Designing a minibinder for 8-oxo-dGTP diphosphatase

How does a small protein grip a surface where exposed strand edges, hydrophobic patches and charged side chains lie side by side? Strand edges offer backbone hydrogen bonds and hydrophobic patches offer shelter from water, but any polar group buried along the way needs a new partner. Our target is 8-oxo-dGTP diphosphatase from Micrococcales, and our binder has 65 residues.

Target sequence: MLVRAGCVILVHRSPSRARYPNFWDFPGGHLEPGERGGQALVRELREELNVQITAPAGQAILTRQNAEMFQEVWLVEKFDGDSVNAAPDEHNATGWFGLEEAISLNLADSNYTALFTQFLA

Starting binder: MEKKYKIIVIYDFEIPEEKLKELLEILAEIAKEFGIDEIFLVNRNKKGSPSESLPPPKDKEYLVQ

Computed backbone of the complex, before any changes:
């Protein structure tokens, strides 16, 4: 979860995606072999947005587990570079949203609104 | 309507990585016992510890965002 000046950057998942097509989601992705979550996040944000971060320290702000998936969401407040949609096959749009806009989006998970309320206020 | 049940744990204090893993294991056993579909941990602690992400679980897709 990249945050700047009370806004969050989100990506709109392409209609061709197998999971959550046409939903707004956080940028990120799956771990590669031998990666930990911080390393994977650094790589994914470079690949998807062309931004550079230091691997986040501390604990995730959200951990989700079900039968198929383990998900961690990390707060990132500092990054270098200008965000662009660097993965147009995966996402058909990106945008910066304040609290009121972010809550109103068609989100991949409704529990993201709790994070927006906490960190975009 | 088909209902999906969730455990949501909101905490505002530091939990060491080993204890967080133990908590997730306990919650997973409870979820299995009561037919609960998902577990959410919401960390509201303002001061993080020098810990890293949890080790990747076996048999699950591991997503970071």
């Amino acid at each position: 979860m990249l945050v700047r000046a009370g806004c969050v950057i989100l990506v709109h998942r392409s209609p061709s995606r197998a999971r959550y097509p046409n939903f707004w989601d956080f940028p990120g992705g799956h771990l590669e072999p031998g990666e930990r979550g911080g390393q994977a996040l650094v790589r994914e944000l470079r690949e998807e947005l062309n931004v550079q971060i230091t691997a986040p320290a501390g604990q995730a702000i959200l951990t989700r587990q079900n039968a198929e998936m383990f998900q961690e969401v990390w707060l990132v407040e500092k990054f270098d570079g200008d965000s662009v949609n660097a993965a147009p096959d995966e996402h058909n749009a990106t945008g910066w949203f304040g609290l009121e806009e972010a809550i109103s989006l068609n989100l991949a998970d409704s529990n993201y609104t709790a994070l927006f309320t906490q960190f975009l206020a | 309507m088909e209902k999906k049940y969730k455990i949501i744990v909101i905490y505002d204090f530091e939990i060491p990585e080993e204890k967080l893993k133990e908590l997730l294991e306990i919650l997973a056993e409870i979820a299995k016992e009561f037919g609960i579909d998902e577990i959410f941990l919401v960390n509201r602690n303002k001061k993080g510890s020098p810990s890293e992400s949890l080790p990747p679980p076996k048999d699950k897709e591991y997503l970071v965002q």

At the outset, the binder's second and third strands pair with the target's backbone, and the long loop between them also touches the target. All structures and binding changes here are computed by a prediction model, not measured. Each round mutates the working design, the best so far. Residues belong to the binder unless marked as the target's.

1. Is the p.Ser53Lys variant an improvement over the working design? Prediction: no, it is on par. In the long loop, Ser53 hydrogen-bonds to target Arg36 and Gly37. Lysine gives up those bonds for a salt bridge to target Glu72, while still resting against target Trp74. The exchange appears even, and serine stays.

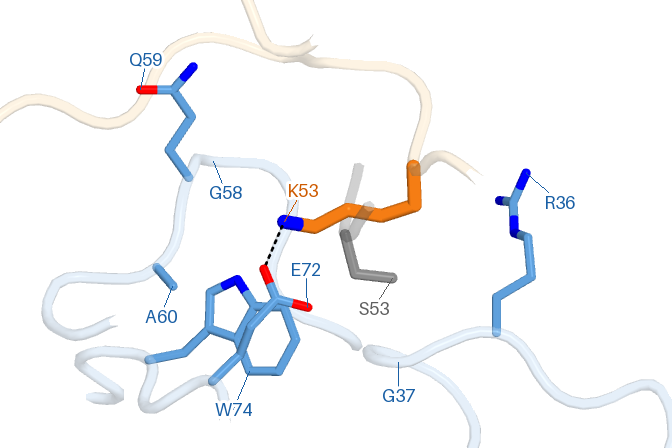
The p.Ser53Lys site near target Arg36, Gly37, Glu72 and Trp74, with the old side chain gray, the new one orange and target residues blue. Only one of the repeated predictions is pictured each time, with dashes for its possible hydrogen bonds; the text goes by what most predictions agree on, which may be fewer bonds.

2. Briefly, what does p.Glu17Leu/p.Val42Ile/p.Glu61Asp do to binding? Prediction: it improves it. Helix residue 17 loses its salt bridge to target Arg36. On the second strand, the larger Ile42 comes within reach of target Ala114 and Leu115. On the third, Asp61 keeps the salt bridge to target Arg19 and adds contact with target His30. No single mutation can claim the gain, and all three are carried forward.

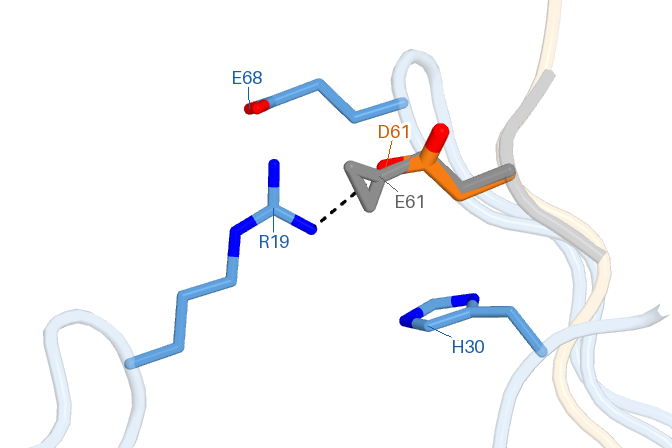
The p.Glu61Asp site with target Arg19, His30 and Glu68.

3. Would p.Arg44Phe bind the target less well than the working design? Prediction: no, it would bind better. Both side chains lie against target Gln118 from the start of the long loop, and nearby Lys46 now reaches target Leu75 and Glu77. An uncharged ring may suit this helix face because it costs less to take out of water than arginine. Phe44 joins the working design.

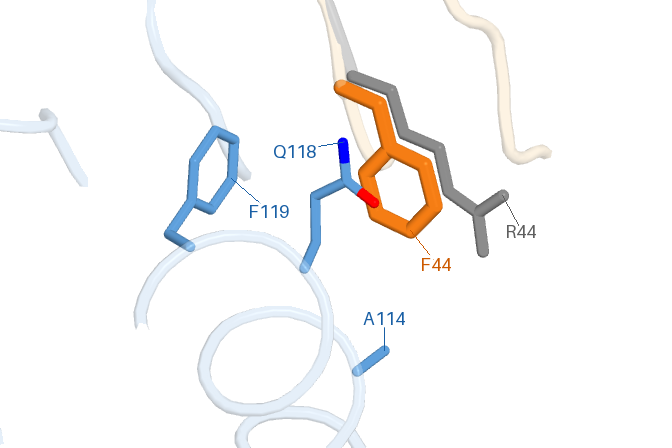
The p.Arg44Phe site with target Ala114, Gln118 and Phe119.

4. Does p.Ile42Leu/p.Phe44Leu/p.Glu52Trp bind less well than the working design? Prediction: yes, less well. Leu42 grazes less of the target than isoleucine, and Leu44 still meets target Gln118. In the loop, Trp52 lies against target Gly37, Gly38, Pro56 and Trp74, but the backbone bond to target Gly58 is gone. Any of these mutations could be responsible, and none is kept.

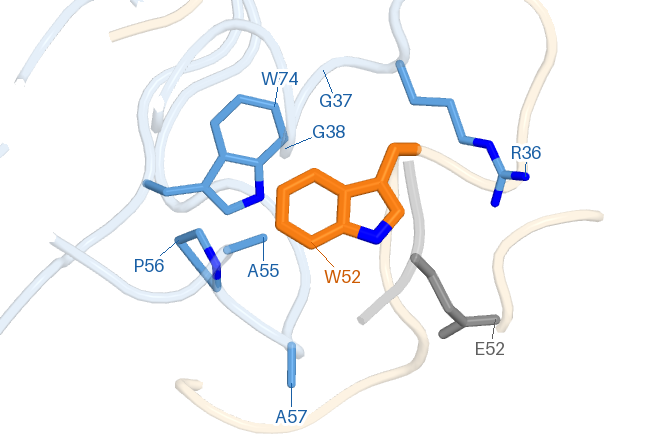
The p.Glu52Trp site with target Gly37, Gly38, Pro56 and Trp74, the old binder overlaid on the new pose.

5. Imagine a binder that differs from the working design only by p.Ile39Val. How would its affinity compare? Prediction: roughly unchanged. This second-strand position pairs with target Gln65 through its backbone. Valine, also branched and well suited to strands, preserves that pairing, so the missing methyl group seems unimportant. Ile39 remains.

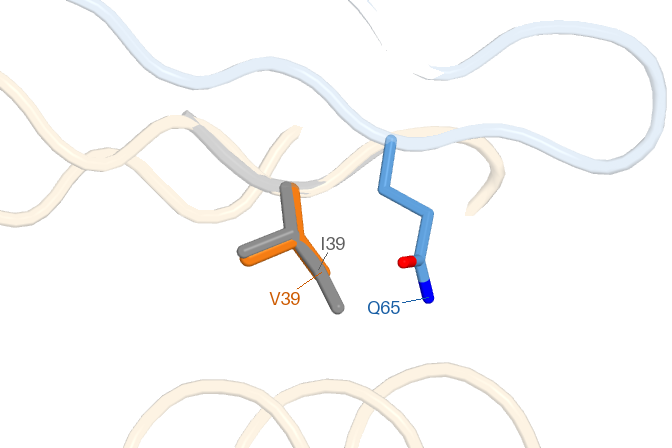
The p.Ile39Val site beside target Gln65.

6. Would swapping the working design for p.Leu63Tyr improve our hit? Prediction: no, it is a lateral change. Both residues hold the third strand to target Phe70 and Glu72 through the backbone. Tyrosine adds hydrogen bonds to target Arg19 and His30, but these may only replace bonds to water. The mutation is set aside.

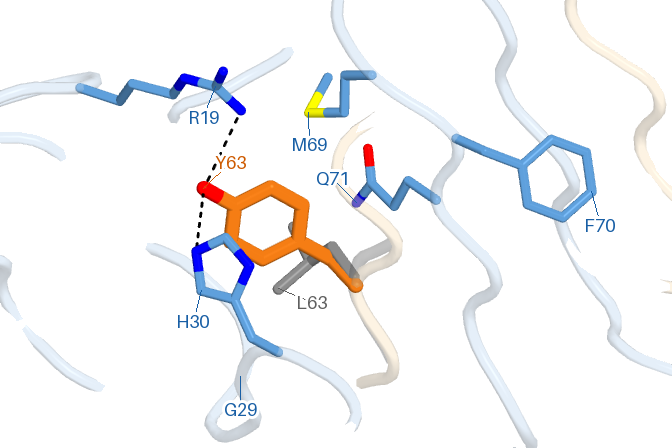
The p.Leu63Tyr site with target Arg19, Gly29, His30, Met69 and Gln71.

7. Is p.Leu17Met/p.Leu41Asn/p.Lys60Asn an improvement over the working design? Prediction: no, it is a large step backward. Met17 settles against target Gln59. Asn41 keeps its backbone pairing with target Thr63 but puts a polar group in a hydrophobic residue's place. Just before the third strand, Asn60 loses the contacts that the longer lysine makes with target Gln65, Ala67 and Phe70. Asn43 also loses its bond to target Ala60. The causes cannot be separated, and we discard the set.

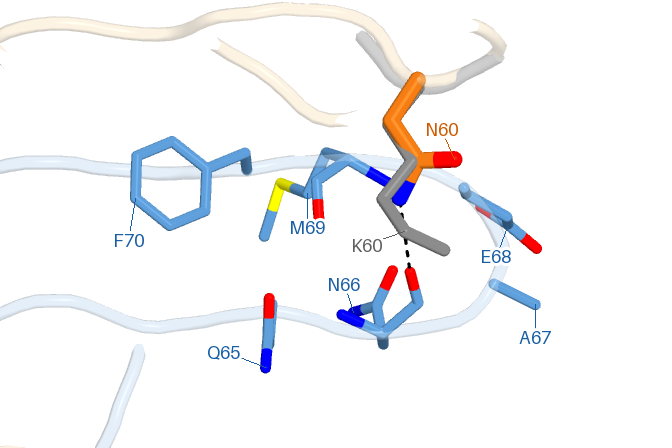
The p.Lys60Asn site with target residues Gln65 through Phe70.

8. Briefly, how does p.Ile42Thr affect binding? Prediction: it impairs it. Ile42 lightly contacts target Ile61, Leu62, Asn111, Ala114 and Leu115, and the smaller threonine no longer reaches target Asn111 or Ala114. Its hydroxyl probably also fits poorly in these largely hydrophobic surroundings. Isoleucine stays.

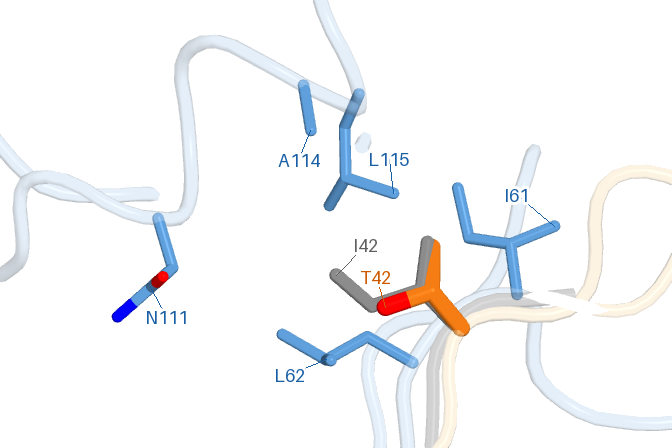
The p.Ile42Thr site with target Ile61, Leu62, Asn111, Ala114 and Leu115.

9. Would p.Lys46Pro/p.Ser51Asp/p.Leu63Tyr bind less well than the working design? Prediction: no, it would bind better. Pro46 gives up a salt bridge to target Glu77, but nestles against target Ile61 and Phe119 and makes a backbone bond to target Gln59. Asp51 gains a salt bridge to target Arg36 and a bond to the backbone of target Gly38. Tyr63 lies against target Gly29 and His30. Since tyrosine alone makes no clear difference in round 6, the loop mutations are the likelier cause, perhaps helped by proline's rigidity. All three are carried forward.

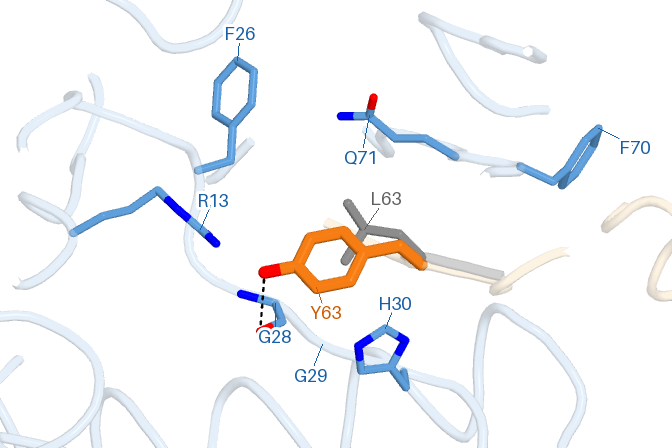
The p.Leu63Tyr site with target Gly29, His30, Phe70 and Gln71.

10. Does p.Asp37Glu/p.Glu52Arg/p.Leu54Met bind less well than the working design? Prediction: yes, less well. Residue 37 stays at the fringe of the interface, and Met54 keeps leucine's contact with target Phe70. Arg52 loses hydrogen bonds to target Gly58 and Gln59, while Asp51 lets go of target Gly38. The charge reversal may unsettle the loop, though it is not tested alone. None is kept.

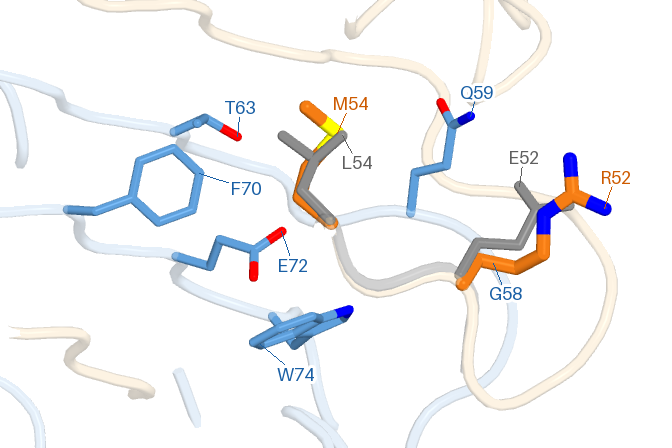
The p.Glu52Arg/p.Leu54Met sites with target Gly58, Gln59, Phe70 and Glu72.

11. Imagine changing only p.Asp37Gln in the working design. How would affinity compare? Prediction: it would be comparable. Either residue, in the loop before the second strand, only skims target Gln65, Asn66 and Ala67, so the charge here probably matters little. Asp37 remains.

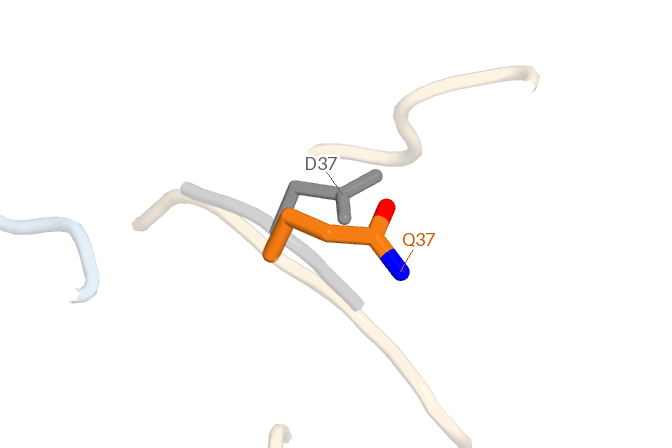
The p.Asp37Gln site, with no target residue close enough to be drawn.

12. Would swapping the working design for p.Asn43Arg improve our hit? Prediction: no, it is a major setback. At the end of the second strand, Asn43 hydrogen-bonds to the backbone of target Ala60. Arginine keeps the pairing with target Ile61 but loses that bond, and Pro46 parts from target Gln59 and Ile61. A long, charged side chain seems to disrupt a junction that a short amide fits. Asn43 stays.

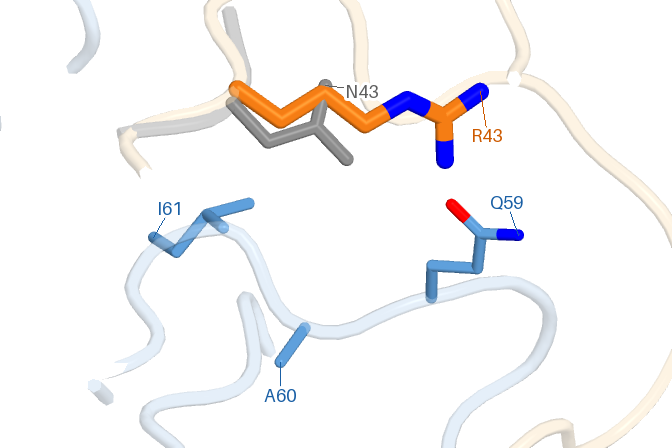
The p.Asn43Arg site with target Gln59, Ala60 and Ile61.

13. Is p.Ile8Tyr an improvement over the working design? Prediction: no, it is on par. From the first strand, tyrosine reaches target Asn111 more fully than isoleucine, but Lys6 and Phe40 lose contact with target Asp109. Gain and loss may cancel, and we keep Ile8.

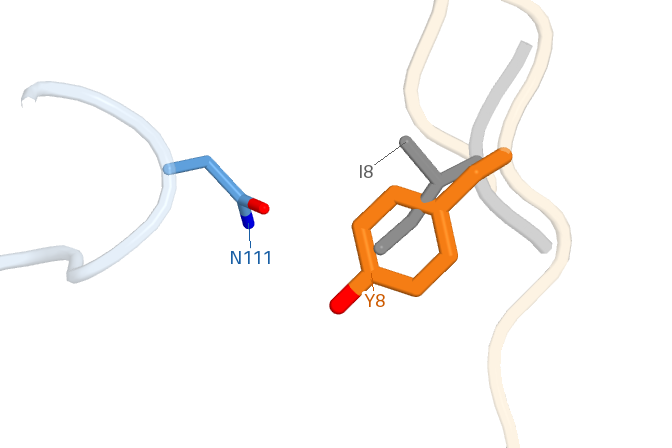
The p.Ile8Tyr site beside target Asn111.

14. Briefly, what does p.Asn43Arg/p.Tyr63Leu/p.Val64Lys do to binding? Prediction: it impairs it severely. The variant cannot be placed reliably on the target, so its contacts are unknown. Arg43 is already damaging alone, whereas Leu63 serves in earlier designs. Val64 normally sits among target Leu31, Gly37, Ala40 and Leu41, a nonpolar setting that probably disfavors lysine, although that effect is not isolated. The set is dropped.

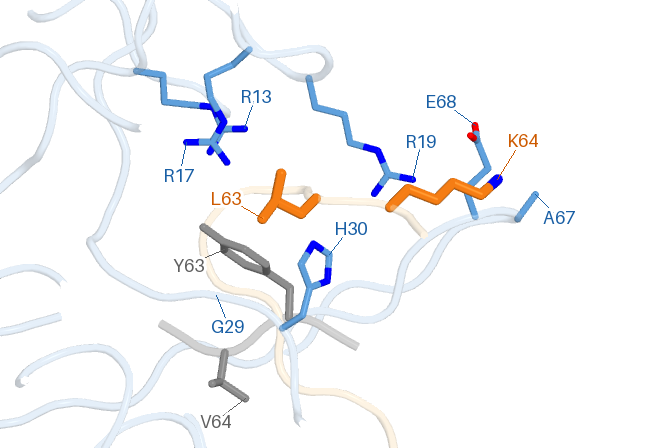
The p.Val64Lys/p.Tyr63Leu sites near target Arg19, Gly29 and His30, the variant overlaid on the earlier design's pose.

15. Would p.Asp61Glu bind less well than the working design? Prediction: no, about as well. Both acids reach target Arg19 and His30 and preserve the backbone pairing with target Glu68 and Phe70. This suggests that the gain in round 2 owes more to the other mutations. Asp61 stays.

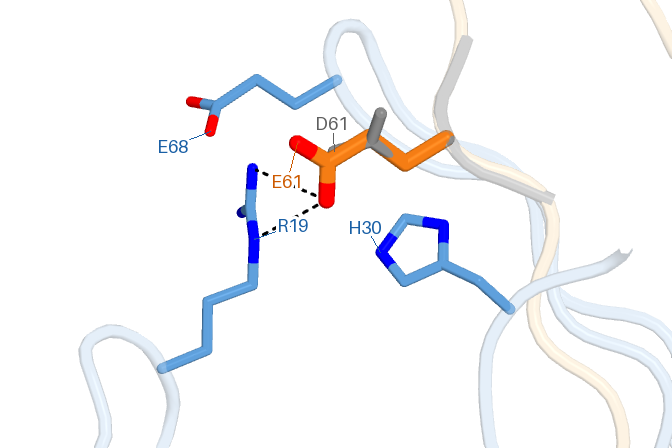
The p.Asp61Glu site with target Arg19, His30 and Glu68.

16. Does p.Asp51Asn/p.Ser53Ala/p.Tyr63Phe bind less well than the working design? Prediction: no, just as well. Asn51 loses the salt bridge to target Arg36, and Ala53 the bond to target Gly37, but both touch target Trp74. Phe63 adds contact with target Arg19 and Met69. The lost polar contacts seem dispensable or compensated, and the working design stands.

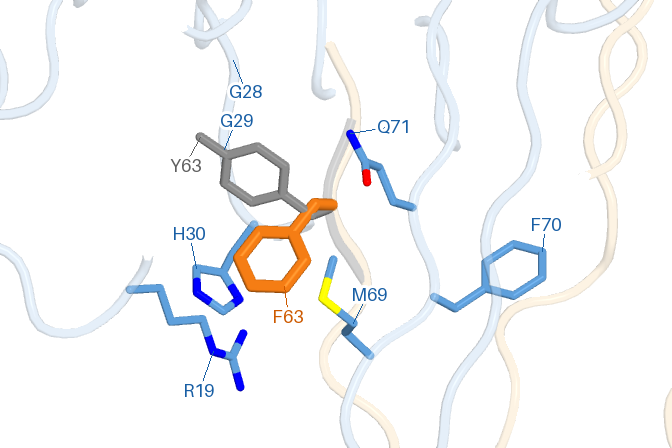
The p.Tyr63Phe site with target Arg19, Gly29, His30 and Met69.

17. Imagine the working design with only p.Asp61Lys changed. How would its affinity compare? Prediction: roughly unchanged. Reversing the charge removes the salt bridge to target Arg19, yet the backbone pairing and the contact with target His30 survive. That bridge apparently contributes little. We keep Asp61.

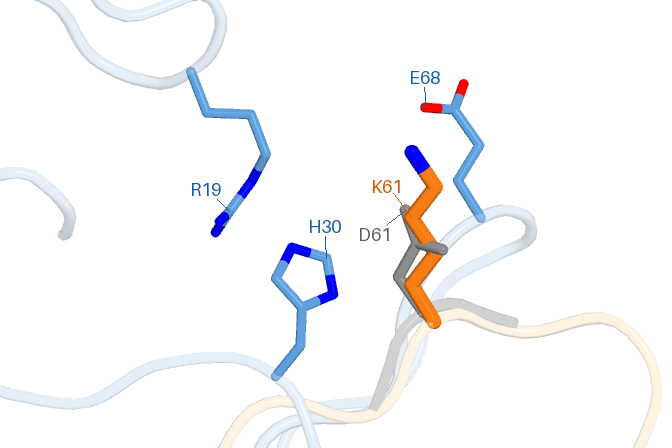
The p.Asp61Lys site with target Arg19, His30 and Glu68.

18. Would swapping the working design for p.Glu52Gln improve our hit? Prediction: no, it is a lateral change. Glutamine still lies against target Gly58 and Gln59 but loses the hydrogen bonds to them, while Gly48 picks up a backbone bond to target Gly58. The loop seems able to adjust, so neither the charge nor those particular bonds look essential. Glu52 remains.

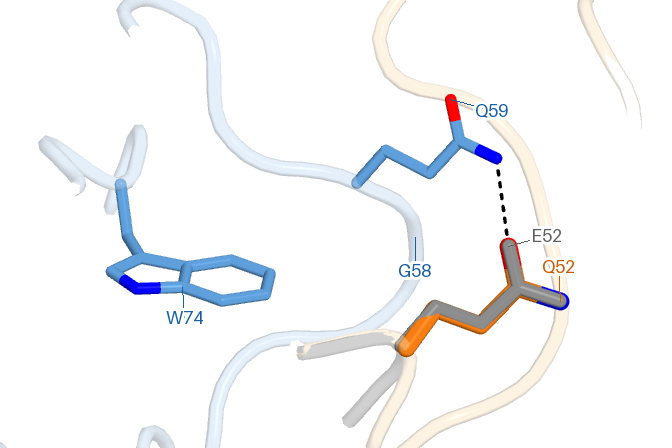
The p.Glu52Gln site with target Gly58, Gln59 and Trp74.

The best design overall comes from round 9 and carries p.Glu17Leu/p.Val42Ile/p.Arg44Phe/p.Lys46Pro/p.Ser51Asp/p.Glu61Asp/p.Leu63Tyr. It is predicted to bind far better than the starting binder, with a confidently modelled interface.

Final binder: MEKKYKIIVIYDFEIPLEKLKELLEILAEIAKEFGIDEIFLINFNPKGSPDESLPPPKDKDYYVQ

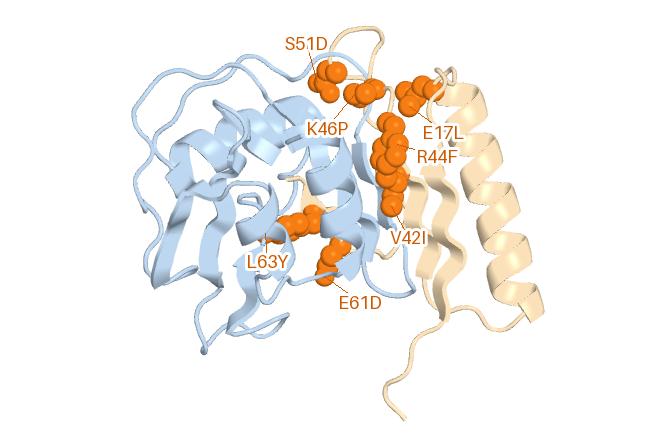
The final complex, with the target pale blue, the binder pale orange and side chains that differ from the start as orange spheres.

So what does this target want? The predictions favor backbone pairing along two stretches: binder residues 39 to 43 with target Ile61 to Gln65, and binder residues 61 to 65 with target Glu68 to Glu72 and Gly29 to Leu31. The clearest side-chain preferences are hydrophobic isoleucine over threonine at 42, a short amide over arginine at 43, and phenylalanine over arginine at 44.

Evidence from combined mutations is less certain, but supports Pro46 against target Ile61 and Phe119, and retaining hydrophobic Leu41 and Val64 and the long Lys60. It also argues for caution with tryptophan or arginine at 52. Positions 8, 37, 39, 53, 61 and 63 tolerate the alternatives tried, and extra salt bridges or hydrogen bonds do not by themselves promise higher predicted affinity. Above all, the predictions favor keeping polar groups out of the hydrophobic contacts and avoiding a long, charged side chain at 43.